# Fitting a nanobody to a Rieske domain

How can one binder satisfy greasy side chains, charged groups and bare backbone at once? This site on a Rieske domain-containing protein places all three close together. Covering its leucines and isoleucine releases ordered water, but any polar neighbour buried along with them needs a new hydrogen-bond partner.

The target sequence is: MWVKVLDSAPKEGTMVKVTADDKNLFVTMNNGTLYAAENRCPHEDIELTLGCLKGNRVKCSLHGYSFDLVTGDSSEEDVDNMLTYPVKQENNEIYIEV

The starting nanobody is: QVQLQESGGGLVQAGGSLRLSCAASGTLDNVAMVGWYRQAPGKEREFVAAILSDGRLVYADSVKGRFTISRDNAKNTVYLQMNSLKPEDTAVYYCAVWDEDRDEGIYIGYWGQGTQVTVSS

Backbone model:
């Protein structure tokens, strides 16, 4: 199910908190590509939007573990992966499939 | 605009203690997290301690049991009590505050200028 979450794409390099189907997610524009994921660091249960983007990864603000925007792969073997979600832009609006 | 001012750094011998303070000025709408970070020469800035919006205290493994973060809401001040200091704790210490902009759905991070802590052996 595609849920509208934003009226327009985030600015390049920003992470915007959104809610879809009662899930705390974020949308980001990184190097011209949209990504969406659960807004939760698997290690500390803290919002990833408190962190930063570095390369094609989001870096958690606490211990600095990072997660791939495409795959969700964690930088650490003993830390669970970030949950990623399909995202699209249609008529300037942003949708996430939940 | 929010400004952060750290104080309490200095030179101390190994095994000693220091208490860092971070006073915040300006208007904060909704503080999501306050914390302390440090940066040693030639290294990346690293996390030390934080107070989350739900009240949880989180510490880096290297400082657990030696450092204590706290805040005084009446004085709008965050503290870092550093005990049993080691030469490895030598760094510039920064306080940071994240405020939520609920209209834009983003967090805004504010950083202090830093205070030097030097631990001699």
């Amino acid at each position: 199910m595609w849920v509208k979450v934003l009226d327009s794409a985030p600015k390049e390099g920003t992470m915007v908190k959104v809610t879809a189907d009662d899930k705390n997610l974020f949308v980001t524009m990184n190097n011209g590509t949209l990504y969406a994921a659960e807004n939760r660091c698997p290690h500390e249960d803290i919002e990833l939007t408190l962190g930063c983007l570095k390369g094609n990864r989001v870096k958690c603000s606490l211990h600095g573990y990072s997660f791939d925007l495409v795959t969700g792969d964690s930088s650490e073997e003993d830390v669970d992966n970030m949950l990623t979600y399909p995202v699209k832009q249609e008529n300037n609006e942003i949708y996430i499939e939940v | 605009q929010v400004q952060l001012q750290e104080s309490g750094g200095g030179l101390v011998q190994a095994g000693g203690s220091l208490r860092l303070s971070c006073a915040a000025s300006g208007t904060l709408d909704n503080v999501a997290m306050v914390g302390w970070y440090r940066q040693a020469p030639g290294k990346e800035r690293e996390f030390v301690a934080a107070i989350l919006s739900d009240g949880r205290l989180v510490y880096a493994d290297s400082v657990k049991g030696r450092f204590t973060i706290s805040r005084d809401n009446a004085k709008n001040t965050v503290y870092l009590q550093m005990n049993s200091l080691k030469p490895e704790d030598t760094a510039v210490y920064y306080c940071a505050v994240w405020d939520e902009d609920r209209d834009e759905g983003i967090y805004i991070g504010y950083w202090g200028q830093g205070t030097q802590v030097t631990v001699s052996s």

None of these binders has been made or assayed, so every structure and binding effect is a prediction. Residues are numbered sequentially along each chain, without an antibody numbering scheme.

At the start, the binder's Met33, Phe47 and Val58 gather around target Leu62, while its CDR3 loop reaches target Val16, Lys17 and Leu50. Each step mutates the current lead, the best design so far, and its mutations are kept only if the variant scores above that lead.

## Tyrosine in place of Glu104, phenylalanine in place of Ile106

What do two aromatic mutations do in CDR3? Predicted binding is far weaker. Binder Ile106 rests against target Val16, which Glu104 only grazes, and the variant has no reliable pose. The rings may be too bulky, but neither mutation can be blamed separately.

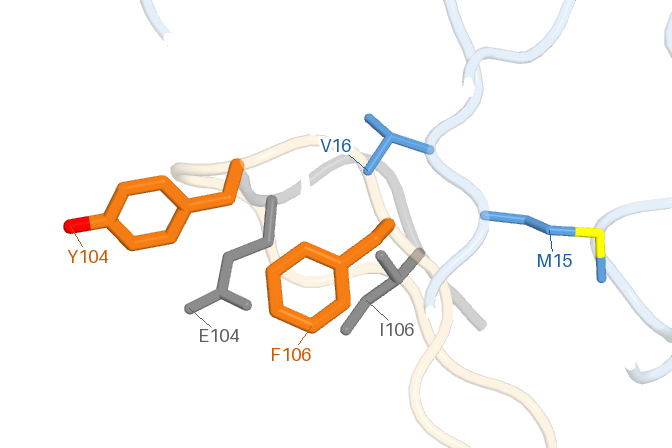
Tyr104 and Phe106 (new side chains, orange) replace Glu104 and Ile106 (old, gray) near target Met15 and Val16 (blue). Dashes in these pictures mark polar contacts in a single prediction; the discussion ignores those that don't recur across predictions.

## Glutamate in place of Ile106

How does a charge fare at this CDR3 position? The variant scores far below the current lead. Isoleucine offers target Val16 a nonpolar surface, whereas glutamate leaves the binder's placement uncertain. Burying a carboxylate against valine is probably costly.

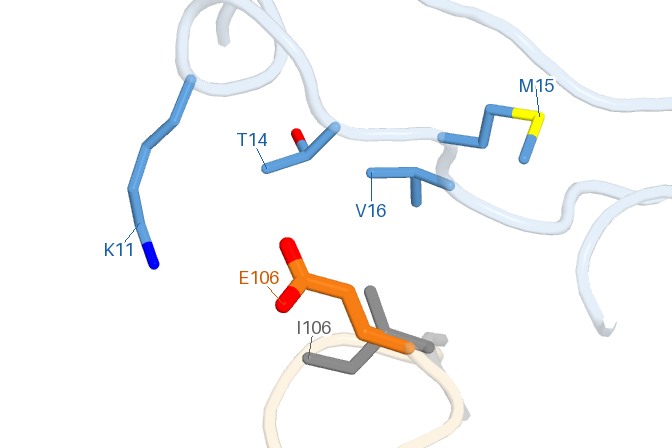
Glutamate replaces binder Ile106 near target Thr14, Met15 and Val16.

## Aspartate in place of Tyr107

What follows when this CDR3 ring becomes a short acid? The modelled interaction gets much weaker. Tyr107 hydrogen-bonds to target Lys17 and Glu47 and lies against both, along with Thr49 and Leu50. Aspartate yields no dependable pose, plausibly because it cannot span that mixed surface.

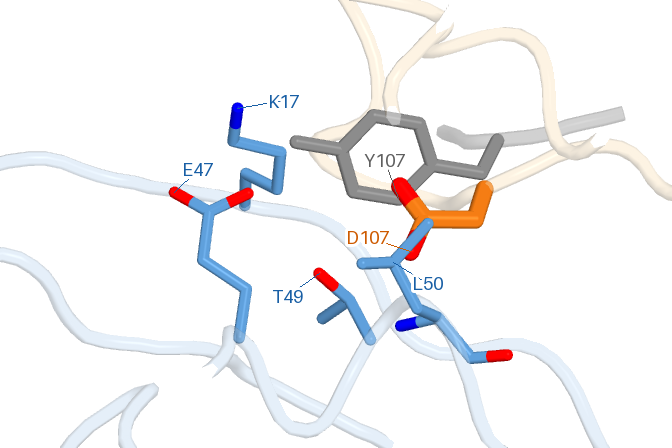
Aspartate replaces binder Tyr107 near target Lys17, Glu47, Thr49 and Leu50, with the variant laid onto the earlier pose.

## Phenylalanine in place of Tyr59

Does removing a hydroxyl from CDR2 matter? The predicted effect is strongly negative. Tyr59 merely brushes target His63, yet the variant cannot be placed with confidence. So slight a contact does not explain the result.

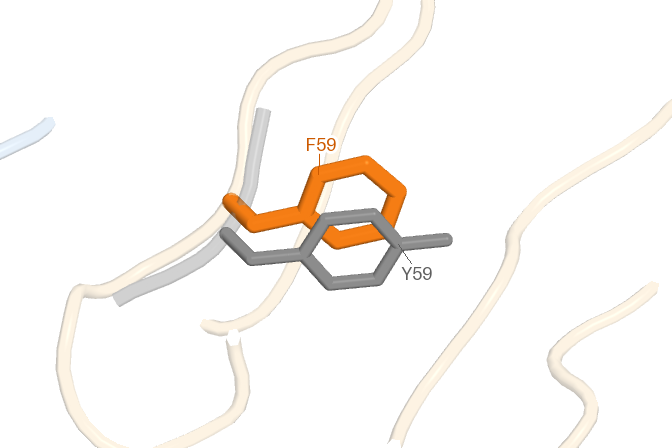
Phenylalanine replaces binder Tyr59, with no target residue close enough to draw.

## Methionine in place of Leu52, aspartate in place of Glu104

How do two conservative mutations fare together? They score far below the current lead. Leu52 in CDR2 sits against target Ile46, Glu104 in CDR3 skims target Val16, and no clear pose emerges after the swaps. Branched leucine may fit better than flexible methionine, although the pairing leaves that open.

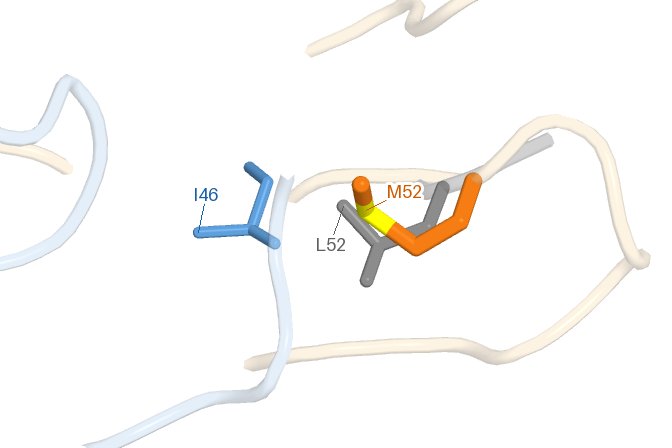
Methionine replaces binder Leu52 beside target Ile46.

## Glutamine in place of Gly109

What happens when this CDR3 glycine gains a side chain? Predicted binding is stronger, and the variant becomes the current lead. Glycine has no consistent contact, while glutamine lightly touches target Leu50 and Gly51. Elsewhere, binder Arg56 loses its hydrogen bond to the backbone of target Glu44. An amide may suit the target backbone near position 109, though these light contacts are thin evidence.

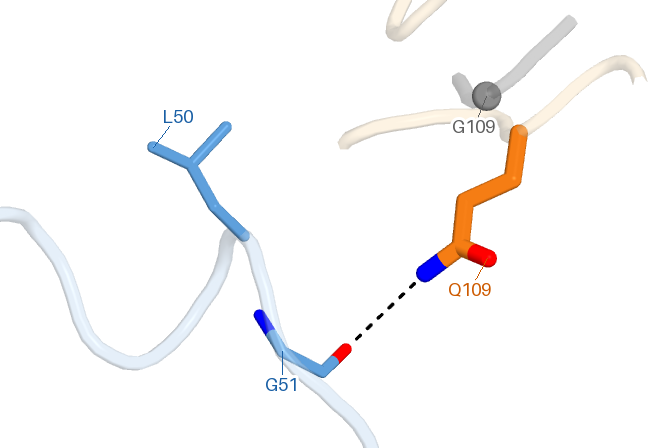
Glutamine replaces binder Gly109 near target Leu50 and Gly51.

## Tyrosine in place of Gly105, arginine in place of Tyr107

What if CDR3 carries its ring earlier and adds a positive charge? The modelled interaction gets far weaker. Gly105 shares a backbone hydrogen bond with target Lys17, which Tyr107 also engages, but the variant has no convincing pose. Arginine may repel that lysine, or the new ring may crowd it.

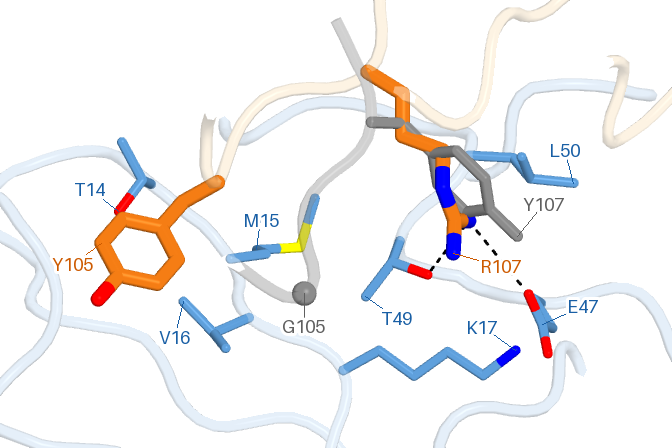
Tyr105 and Arg107 replace binder Gly105 and Tyr107 near target Val16, Lys17 and Glu47.

## Phenylalanine in place of Gln109

How does a ring compare with an amide here in CDR3? It scores far below. Glutamine's light touch on target Leu50 and Gly51 gives way to an uncertain pose. Since both glycine and glutamine are accommodated, rigid bulk may be the difficulty.

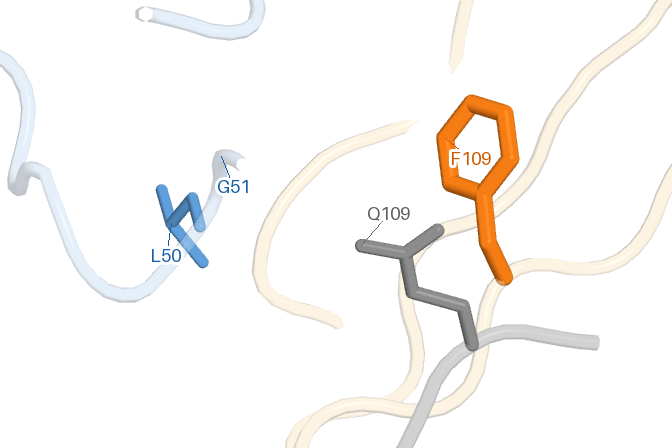
Phenylalanine replaces binder Gln109 near target Leu50 and Gly51.

## Serine in place of Met33, leucine in place of Ala50

What comes of shifting bulk from CDR1 to CDR2? Predicted binding is much weaker. Binder Met33 presses on target Leu62, which binder Ala50 just reaches, and the variant cannot be positioned reliably. Lost nonpolar cover, new crowding or both could be responsible.

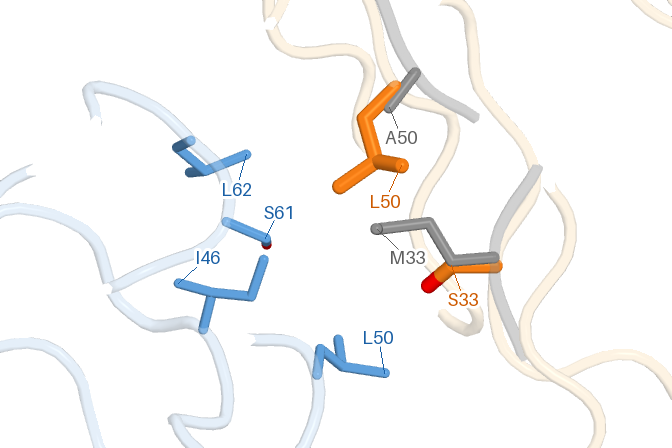
Serine and leucine replace binder Met33 and Ala50 near target Ile46, Leu50, Ser61 and Leu62.

## Histidine in place of Val58, asparagine in place of Gly105

What do polar side chains bring to CDR2 and CDR3? The predicted effect is positive, and both mutations join the current lead. His58 lies against target Leu62, as valine does. Asn105 keeps the backbone hydrogen bond to target Lys17 and adds packing against that residue. The extra contact may help, but neither mutation is tried alone.

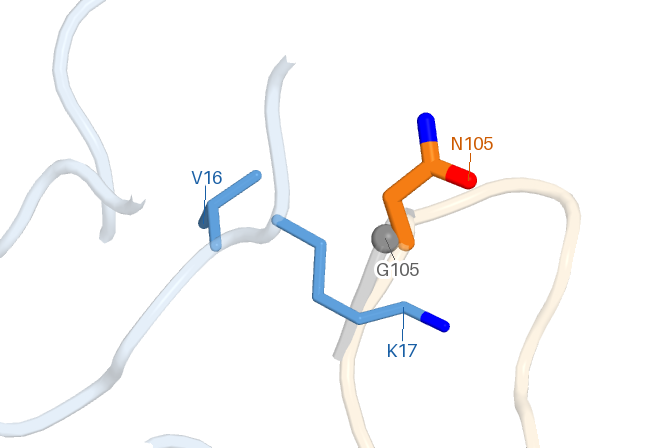
Asparagine replaces binder Gly105 beside target Val16 and Lys17.

## Phenylalanine in place of both Leu52 and Tyr107

How does phenylalanine serve in CDR2 and CDR3? The variant scores far below the current lead. Phe107 retains tyrosine's packing but loses the hydrogen bonds to target Lys17 and Glu47. Position 52 shifts from target Ile46 to Leu50, and binder Arg56 releases the backbone of target Asp45. Any of these changes could contribute.

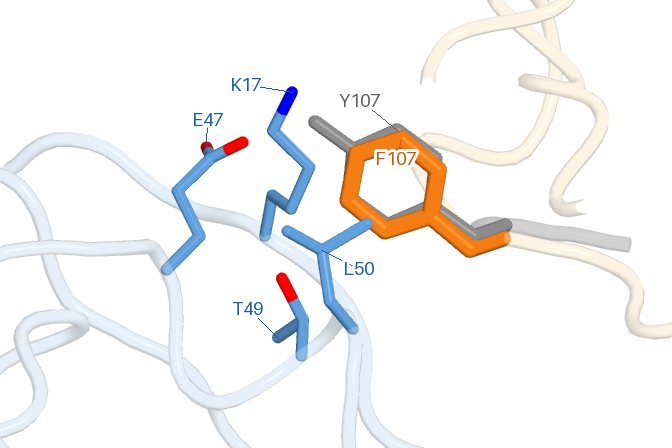
Phenylalanine replaces binder Tyr107 among target Lys17, Glu47, Thr49 and Leu50.

## Leucine in place of Ala32, lysine in place of Glu104

What results from more bulk in CDR1 and a reversed charge in CDR3? Predicted binding is far weaker. Ala32 and Glu104 only graze target Leu50 and Val16, respectively, and the variant lacks a trustworthy pose. Crowding or repulsion from target Lys17 is conceivable, but the contacts do not settle it.

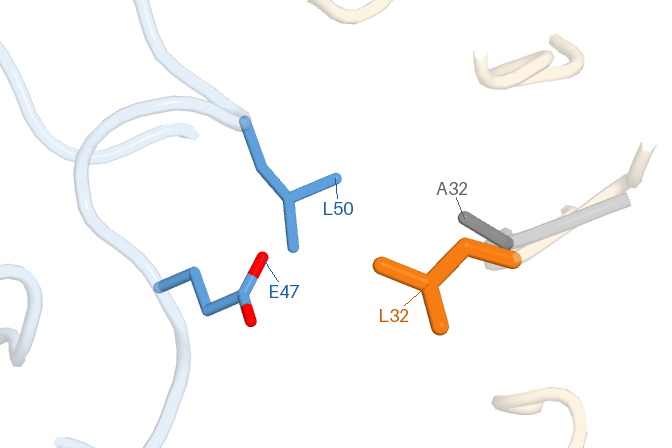
Leucine replaces binder Ala32 near target Glu47 and Leu50.

## Glutamate in place of Trp98, valine in place of Ile106

What if two CDR3 side chains shrink, one becoming acidic? The predicted effect is large and negative. Trp98 covers target Leu50 and hydrogen-bonds to its backbone, while Ile106 meets target Val16. The variant's placement is unresolved. Losing the indole's double role is a plausible cause, though the shorter valine may also matter.

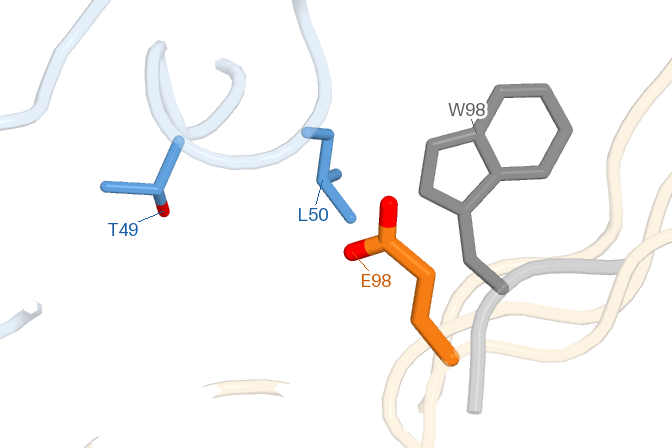
Glutamate replaces binder Trp98 near target Thr49 and Leu50.

## Leucine in place of Asn105, phenylalanine in place of Ile106

Does a greasier CDR3 suit the target's strand? The modelled interaction gets much weaker. Leu105 keeps the backbone bond to target Lys17 but moves its packing from Lys17 to Val16. Phe106 gives up isoleucine's contact with Val16 and scarcely reaches target Met15. Shape seems to matter more here than added hydrophobicity.

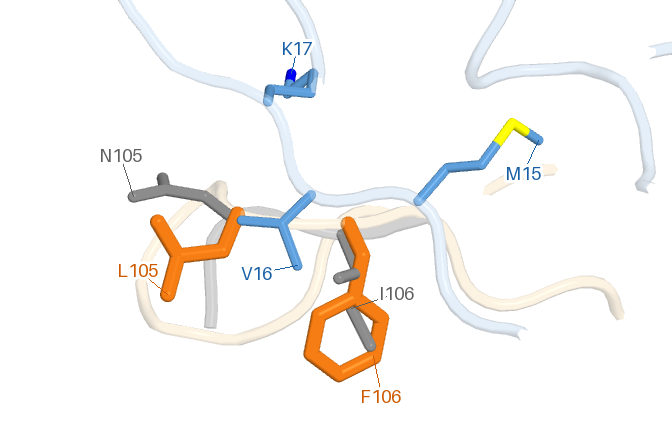
Leu105 and Phe106 replace binder Asn105 and Ile106 beside target Met15, Val16 and Lys17.

## Serine in place of Val34, glutamate in place of Asp99

What do a hydroxyl in CDR1 and a longer acid in CDR3 change? The pair scores above the current lead and is carried forward. Neither position contacts the target steadily, before or after. Elsewhere, binder Met33 gains contact with target Ile46 and binder Phe47 with target His63, while binder Glu44 loses its salt bridge to target Lys54. The effect is presumably indirect, perhaps through loop positioning.

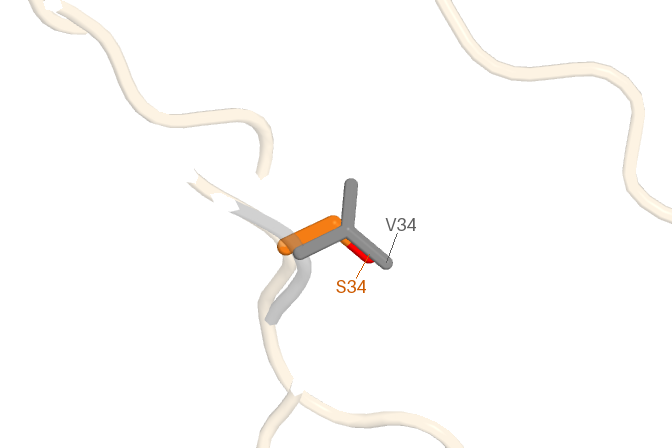
Serine replaces binder Val34, with no target residue near enough to show.

## Leucine in place of His58, phenylalanine in place of Tyr107

How do nonpolar replacements fare in CDR2 and CDR3? Predicted binding is far weaker. In the current lead, His58 hydrogen-bonds to target Glu44 and rests on Leu62, whereas leucine only brushes these and Ile46. Phe107 again keeps its packing without the hydrogen bonds. Binder Gln109 gains a bond to the backbone of target Leu50, but binder Met33 loses target Ile46 and Leu50, and binder Leu52 also leaves Ile46. The missing polar groups may help seat the surrounding surface.

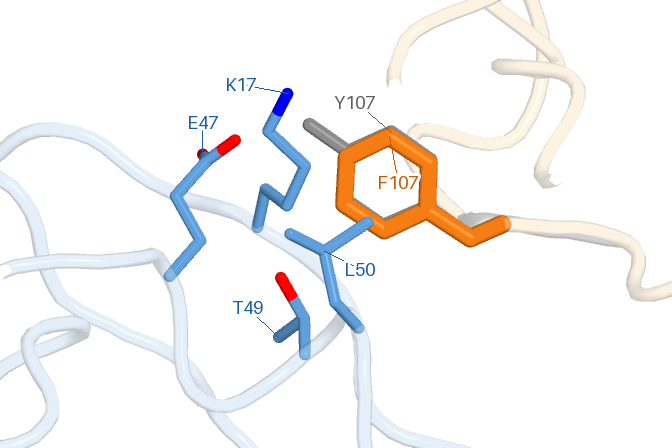
Phenylalanine replaces binder Tyr107 near target Lys17, Glu47, Thr49 and Leu50.

## Serine in place of Tyr59, leucine in place of Tyr107

What if tyrosines in CDR2 and CDR3 give way to smaller residues? The variant scores far below the current lead. Ser59 loses the faint contact with target His63. Leu107 still meets target Lys17, Thr49 and Leu50, but it makes no hydrogen bonds and misses Glu47. Both mutations may contribute, since each position is sensitive when changed alone.

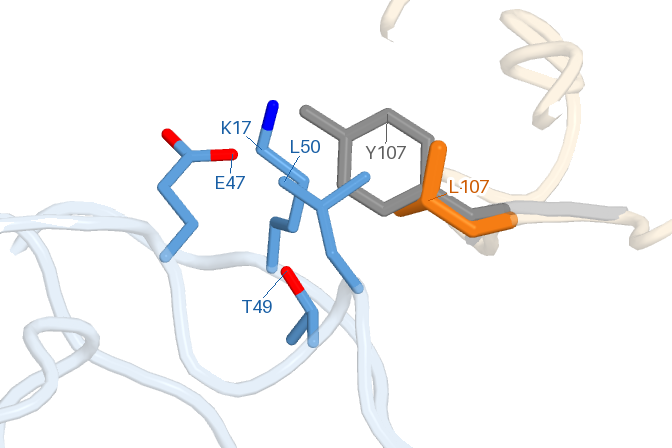
Leucine replaces binder Tyr107 near target Lys17, Glu47, Thr49 and Leu50.

## What this target wants from a binder

The best design carries Ser34, His58, Glu99, Asn105 and Gln109. Its predicted binding is far stronger than the starting nanobody's, and its interface is modelled with confidence.

Its sequence is: QVQLQESGGGLVQAGGSLRLSCAASGTLDNVAMSGWYRQAPGKEREFVAAILSDGRLHYADSVKGRFTISRDNAKNTVYLQMNSLKPEDTAVYYCAVWEEDRDENIYIQYWGQGTQVTVSS

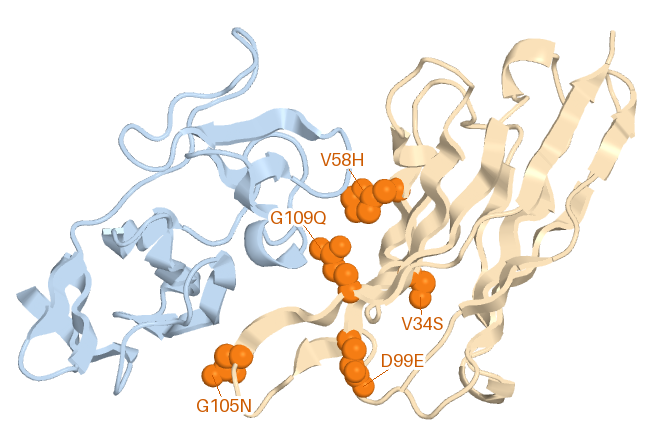
The final complex shows the target in pale blue, the binder in pale orange and the mutated side chains as orange spheres.

The predictions favor side chains that combine packing with hydrogen bonding. The clearest is binder Tyr107, which engages target Lys17 and Glu47; every variant lacking it scores far below its lead. Trp98 plays a similar double role at target Leu50, as does His58 at target Glu44 and Leu62.

Around these, the favored design keeps nonpolar Met33, Phe47 and Leu52 over the target patch containing Ile46 and Leu62, and Ile106 against target Val16. Binder Asn105 and acidic Glu100 hold target Lys17, while polar Tyr37, Arg56 and Gln109 bond to the target's backbone at Ser61, Asp45 and Gly51.

Single mutations argue against acids at binder positions 106 and 107, and against phenylalanine at 59 or 109. Warnings from paired mutations, such as phenylalanine at 106, are less certain. Positions with little or no target contact also deserve attention, because they can shift predicted binding in either direction.